The starting design was a 70-residue, three-helix minibinder against a DUF6916 domain-containing protein from Dyadobacter.

Target sequence: MEAYDLSQITSSDFTPYVQQSLEIHFAENVVVQAVLKGVTELNGYSPLERKSFSVELQTIGDHRAHQQGIYRIVHATGKFLDVFMVPIGPDREGMRYEVLFS

Starting design: SEEERRERRRISAAANRAIAQLSANPLEVDVEEIIDRFIREVRGLPITDEQIDAIADQLRETKEEARRRQ

Predicted starting complex, target first:
């Protein structure tokens, strides 16, 4: 399983995967299917760093509000990234989470 | 509310900054300094001591995993 370097990641690393499936590993034995819903670039949020952006993830078939925390997201290619995500509310398919990079 | 959203985003940004600092040089960085900075950045925001401790433990495990991979 290949790890991304979070210090070098940009919004363009996520853009090709919008609307694709991934797994969120909330715990070793709690793995939930999700979709990358979108990537949004943010202006002025971190003026001393690369452009800030947010990523929205949506779990499928799991409406639990998993506590905010650092969880692994895994793409079908085997690449993974550990990110802090925050639940922002349920919808018809599951729960939405936000990841903010700045 | 809009204030709640801004506060969530500040916590998220602080946590992902901590992860990024650790990722840039995982064998060389002092994870406890990274944790101390995270704690300062989230002071006054709606995050509990228990949540902070959990994040700190997750950051320590991330460093340990990176060490094992090297």
């Amino acid at each position: 399983m290949e790890a991304y370097d979070l210090s070098q990641i940009t919004s363009s690393d996520f853009t090709p995967y919008v609307q694709q499936s991934l797994e969120i590993h909330f715990a070793e034995n709690v793995v939930v299917q999700a979709v990358l819903k979108g990537v949004t670039e943010l202006n002025g949020y971190s003026p001393l760093e690369r452009k800030s952006f947010s990523v929205e993830l949506q779990t499928i078939g799991d409406h639990r509000a998993h506590q905010q925390g650092i969880y692994r997201i895994v793409h079908a290619t085997g690449k993974f990234l550990d990110v802090f995500m925050v639940p922002i509310g349920p919808d018809r398919e599951g729960m939405r989470y936000e990841v903010l990079f700045s | 509310s809009e204030e709640e959203r801004r506060e969530r985003r500040r916590i998220s940004a602080a946590a992902n900054r901590a992860i990024a600092q650790l990722s840039a040089n995982p064998l060389e960085v002092d994870v406890e300094e990274i944790i101390d900075r995270f704690i300062r950045e989230v002071r006054g925001l709606p995050i509990t001591d228990e949540q902070i401790d959990a994040i700190a433990d997750q950051l320590r495990e991330t460093k340990e995993e990176a060490r094992r991979r090297q």

Helix 1 lay across the target's strands, with I11, S12, A15, N16 and I19 gathered around target F84. S12 and N16 hydrogen-bonded to the target backbone, and R9 formed a salt bridge with target E98. From helix 3, I55 met target F84, while Q58 and L59 rested on target I70.

All structures and binding outcomes here were computed, and none was measured. Each design was made from the incumbent, the best design so far, and compared with it. Residues belong to the binder unless marked as the target's.

## Design 1: S12I and N16Y

The thing to know about S12I with N16Y is that the pair weakened the predicted interaction. I12 spread over target F84, V86 and L100, and Y16 reached target R50, F101 and S102. The original hydrogen bonds to the backbone of target F84 and L100 disappeared, which may have outweighed the added packing.

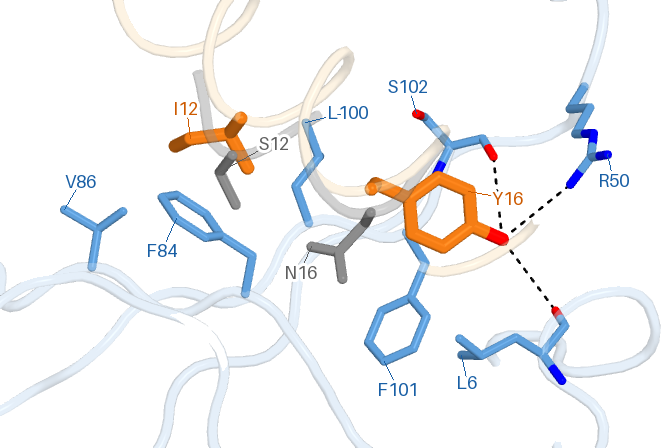
S12I and N16Y near target F84, L100 and S102, with old side chains gray, new ones orange and target residues blue. Here and below, any dashes link polar atoms that lie close in one sampled model; some don't hold up in repeat predictions, and the text doesn't count them.

## Design 2: S23Q

Looking at S23Q, the computed binding verdict was strongly favorable. On helix 1, serine had only grazed target D5 and L6, and glutamine just brushed target L6 and D82. Elsewhere, R8 gained packing on target I88 and a salt bridge to target E98, but the local contacts did not explain so large a gain. This became the incumbent.

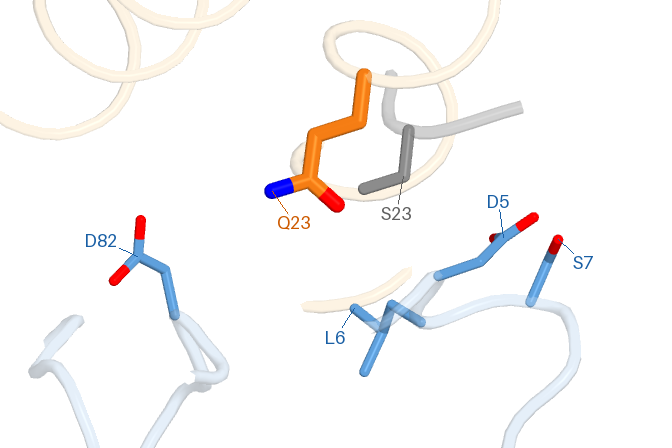
S23Q beside target D5, L6, S7 and D82.

## Design 3: I19V and R69N

The I19V and R69N mutant was classified as affinity-neutral in prediction. As the pose shifted, the shorter V19 kept target I70 but traded target L6 and V83 for target D82. N69 removed a positive charge near target R72, so losses and gains may have balanced.

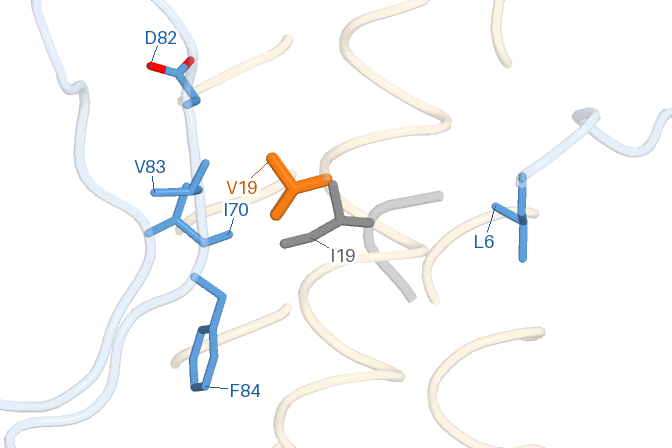
I19V among target L6, I70, D82 and V83.

## Design 4: I19Y

The main point about I19Y is that it greatly weakened predicted binding. Isoleucine had nestled against target L6, I70 and V83, whereas the tyrosine design could not be placed reliably. The ring was probably too bulky for this hydrophobic patch.

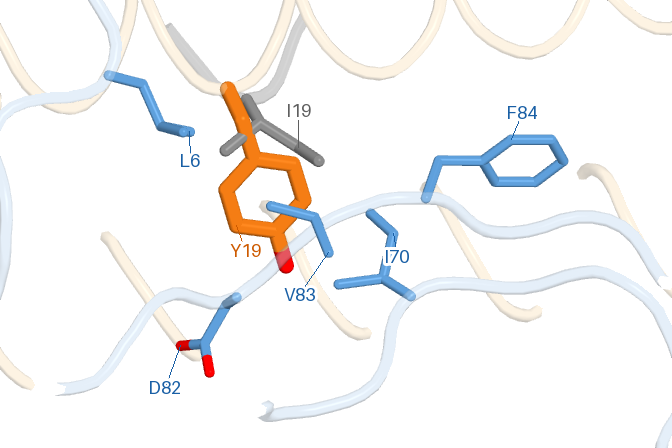
I19Y with target L6, I70, V83 and F84.

## Design 5: S12A and R69K

For S12A with R69K, the predicted verdict was unfavorable. A12 still touched target F84 and L100, and K69 made no lasting contact. The pose shifted, and R9 lost its salt bridge to target E98. The missing serine hydroxyl may have mattered, though neither substitution was tested alone.

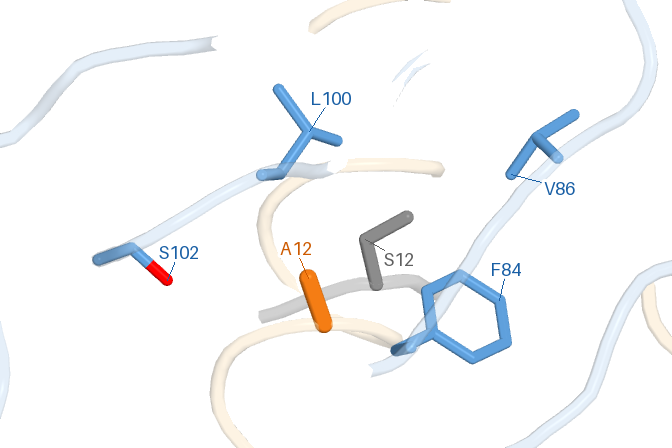
S12A near target F84, V86 and L100.

## Design 6: I11R

The I11R mutant was classed as neutral for predicted affinity. This helix 1 position gave up packing on target F84 to lie against target Q68 and hydrogen-bond to it. The polar contact apparently made up for the hydrophobic one.

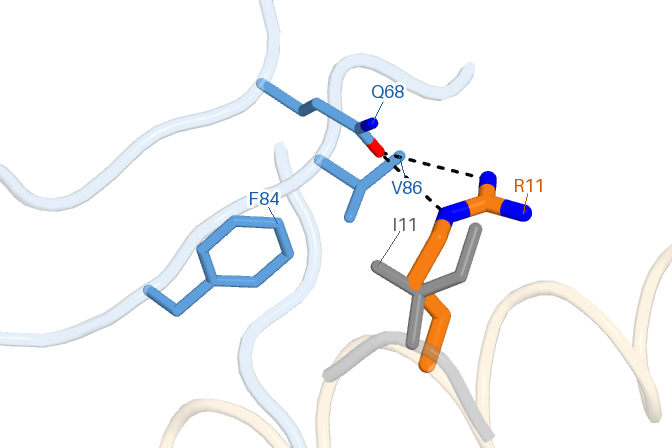
I11R with target Q68, F84 and V86.

## Design 7: R9E and R69P

What mattered about R9E with R69P was that it sharply weakened the modelled interaction. E9 kept target L100 but lost the salt bridge, bringing an acid to a position that had paired with target E98. P69 had no stable target contact, although proline could also have disturbed the end of helix 3.

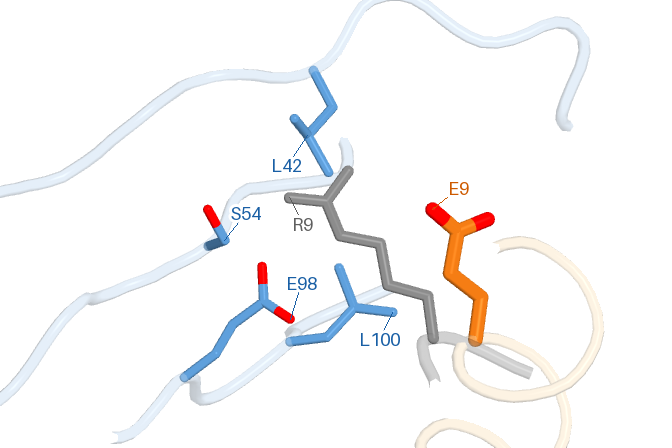
R9E near target E98 and L100.

## Design 8: Q51R and E65R

Looking at Q51R with E65R, both on helix 3, the predicted verdict was neutral. R51 stayed on target Q68, now bonding to its backbone, and added target Q67. E65 had been attracted to target R72 and repelled by target D82. Arginine reversed those relationships, plausibly with little net change.

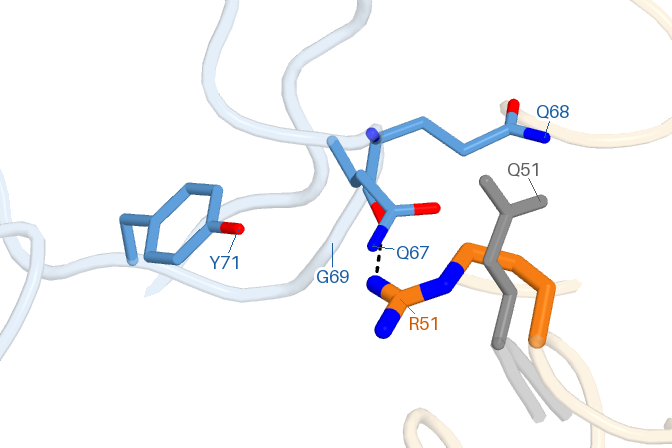
Q51R beside target Q67, Q68 and G69.

## Design 9: A13I and Q51H

The A13I and Q51H mutant was predicted to be strongly affinity-reducing. I13 pressed on target L100, which alanine had only skimmed, and R9 lost its packing on target E98. Position 51 moved its contacts from target Q68 to target Q67. Either crowding on helix 1 or the altered loop contact could have been responsible.

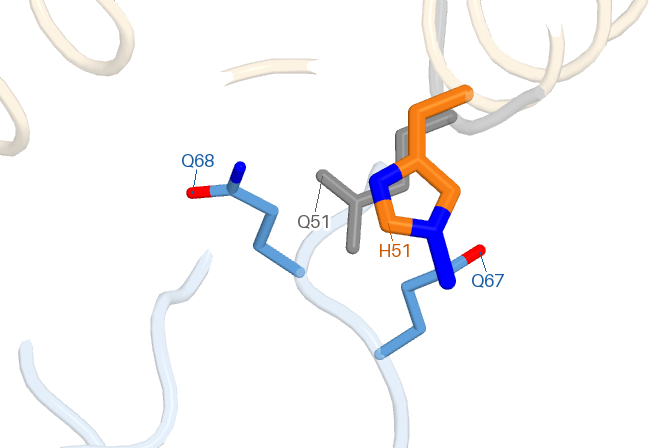
Q51H with target Q67 and Q68.

## Design 10: S12M and N16H

The thing to know about S12M with N16H is that it lowered predicted affinity. M12 added target V86, and H16 kept the backbone hydrogen bonds while packing on target L6, V83 and F84. However, R8 lost target I88 and E98, suggesting that the larger side chains changed how helix 1 sat.

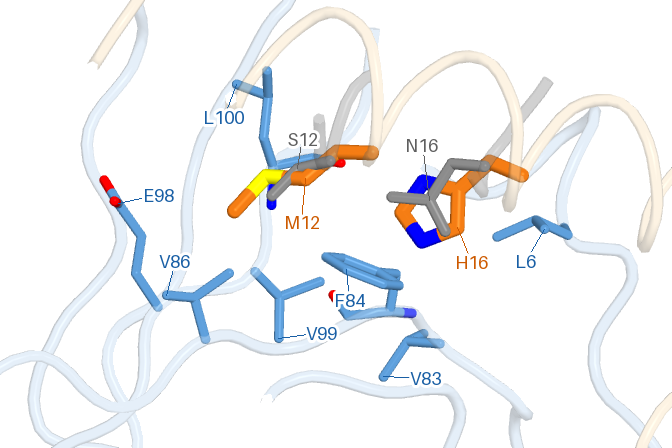
S12M and N16H among target L6, F84, V86 and L100.

## Design 11: I34V

For I34V, the computed verdict was neutral. Neither side chain at this helix 2 position made a steady contact with the target, consistent with a trim away from the interface. The incumbent still carried only S23Q.

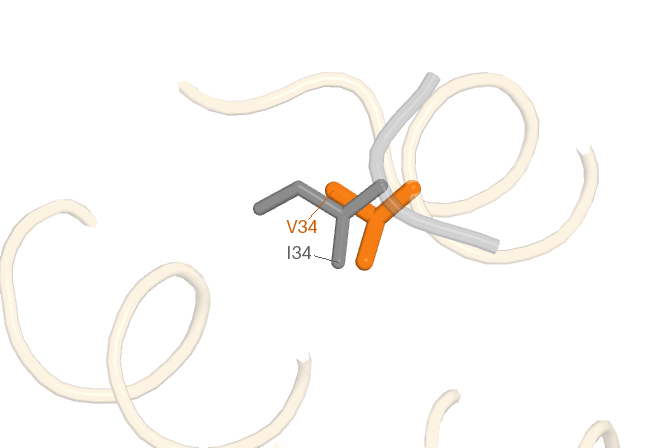
I34V, with no target residue close enough to draw.

## Design 12: I34V and I55V

The I34V and I55V mutant was classified as affinity-enhancing in prediction. V34 stayed off the interface, while V55 on helix 3 kept target F84 and added target I70. S12 gained a hydrogen bond to the backbone of target F84, and R5 replaced R8 in pairing with target E98.

Since I34V alone had been neutral, I55V was the likely cause, perhaps by letting the helices settle more snugly. Both substitutions joined S23Q in the new incumbent.

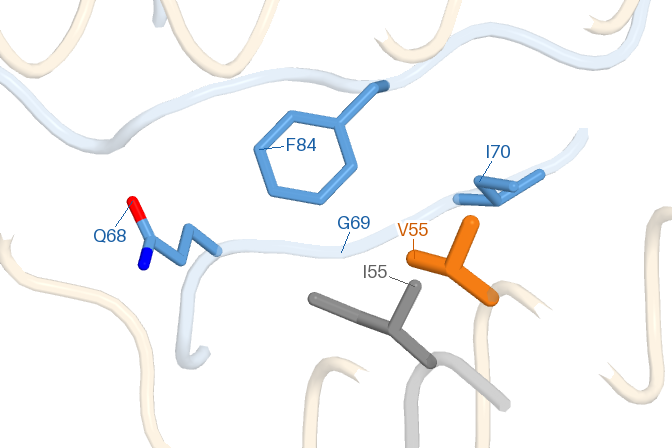
I55V beside target I70 and F84.

## Design 13: R43P and Q51E

The main point about R43P with Q51E is that it left predicted binding about the same. Loop position 43 did not engage the target before or after. E51 preserved glutamine's hydrogen bonds to target Q67 and Q68, whose amides can donate to a carboxylate.

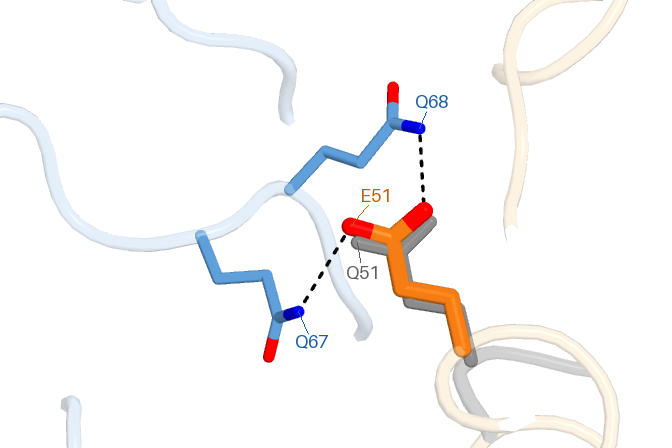
Q51E near target Q67 and Q68.

## Design 14: R9H

Looking at R9H, the predicted verdict was unfavorable. Histidine retained target L100 but offered target E98 a hydrogen bond in place of a salt bridge, and S12 lost its bonds to the target backbone. A shorter, mostly uncharged side chain seemed a poorer partner for the acid.

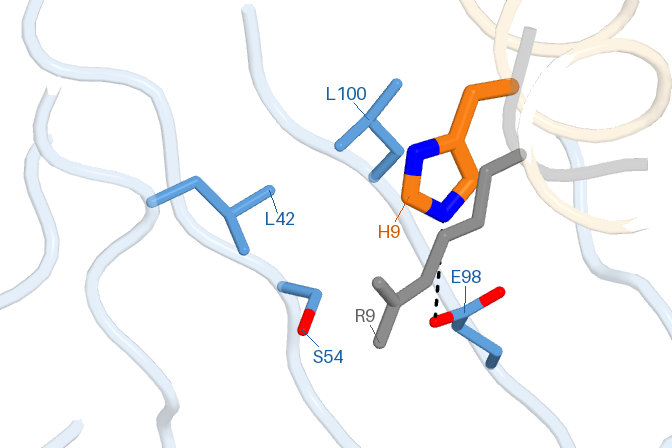
R9H with target L42, E98 and L100.

## Design 15: R9W and A13M

The R9W and A13M mutant was computed to be affinity-reducing. W9 packed on target L42, E98 and L100, and M13 extended from target L100 to target S102. The extra packing apparently did not repay the loss of R9's salt bridge and S12's bonds to the target backbone.

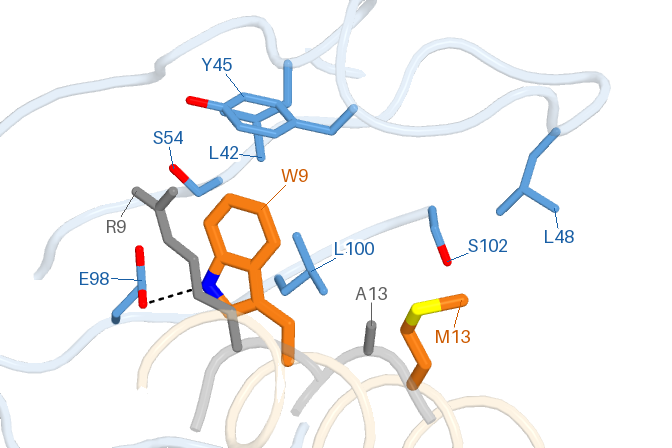
R9W and A13M near target L42, E98, L100 and S102.

## Design 16: Q51E

The thing to know about Q51E alone is that it left the predicted interaction essentially unchanged. Glutamate packed on target Q67 and Q68, keeping a hydrogen bond only to the latter. This loop appeared to tolerate a charged side chain of glutamine's shape.

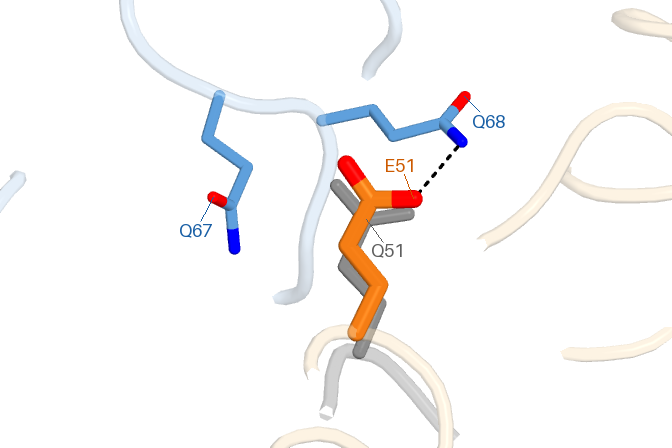
Q51E beside target Q67 and Q68.

## Design 17: R5I and Q58R

For R5I with Q58R, the modelled verdict was neutral. I5 let go of target I88 and E98, but R8 took over both. R58 stayed on target I70, adding a bond to its backbone and a salt bridge to target D82, while V55 lost target I70. These exchanges may have cancelled.

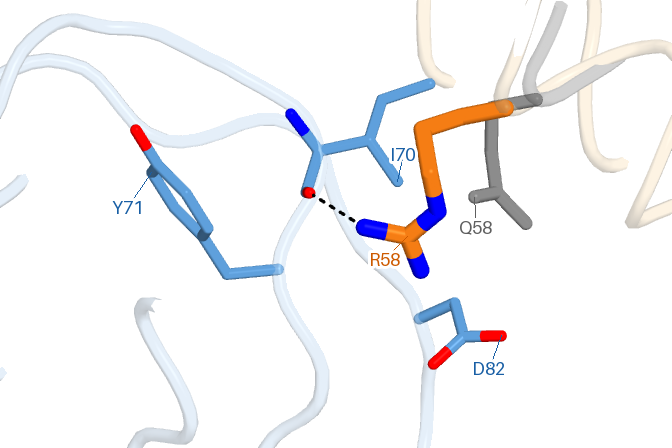
Q58R with target I70, Y71 and D82.

## Design 18: N16G and A20V

The N16G and A20V mutant was predicted to be affinity-neutral. Glycine surrendered asparagine's packing and its bonds to the backbone of target F84 and L100. V20 kept target L6 but lost target S7. R8 picked up target I88 and E98, yet the contacts did not fully explain why the losses were tolerated.

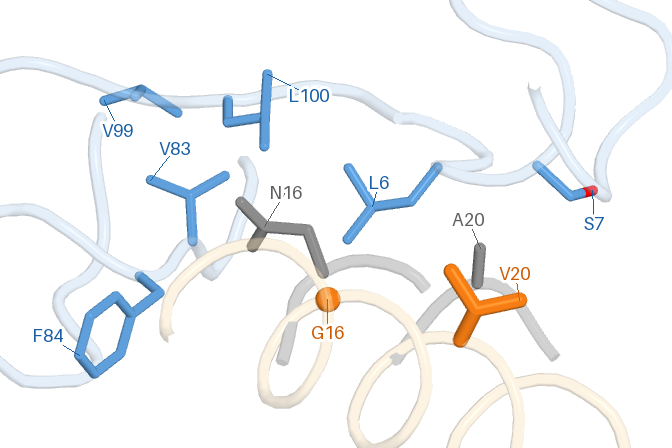
N16G and A20V among target L6, S7, F84 and L100.

## Design 19: N16F

The main point about N16F is that it left predicted affinity much as it was. The ring lay on target L6, F101 and S102, possibly compensating for asparagine's lost hydrogen bonds. Given the glycine result, the position may simply have been permissive in this incumbent.

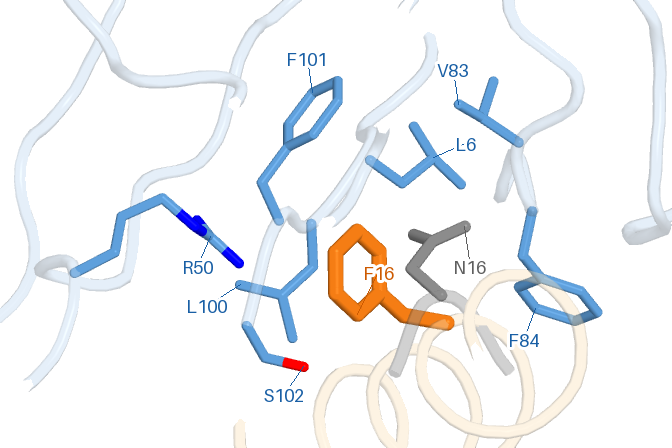
N16F near target L6, F101 and S102.

## The best design and what the predictions favored

Design 12, carrying S23Q, I34V and I55V, was the best overall. It ranked far above the start and had a confidently predicted interface, in which Q23 hydrogen-bonded to the backbone of target L6.

Final sequence: SEEERRERRRISAAANRAIAQLQANPLEVDVEEVIDRFIREVRGLPITDEQIDAVADQLRETKEEARRRQ

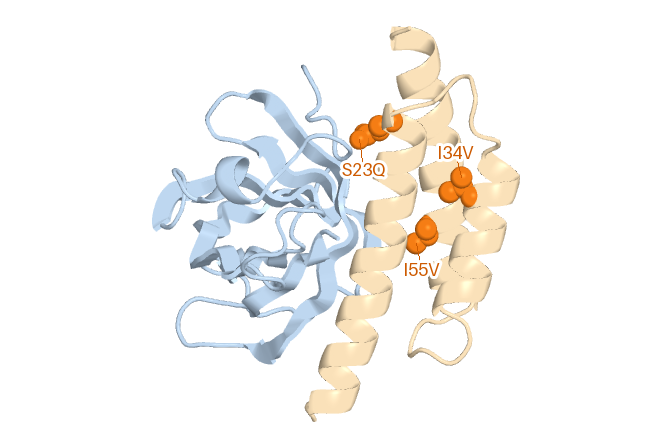
The final complex, with the target pale blue, the binder pale orange, and the S23Q, I34V and I55V side chains as orange spheres.

The predictions favored a binder that covered target F84, I70 and L6 with compact hydrophobic side chains: isoleucine or valine at 19 and valine at 55. Around that core, they favored glutamine at 23, arginine at 9 to pair with target E98, and serine at 12 against the target backbone, although S12 was only ever replaced alongside another substitution. Position 51 accepted glutamine, glutamate or arginine against target Q68, and N16 was replaceable in designs that kept S12.

They argued against tyrosine at 19 and against removing the positive charge at 9. Designs with larger side chains at 12 or 13, or histidine at 51, also fared worse, though always as paired substitutions. On this target, extra packing alone was a poor guide to predicted affinity.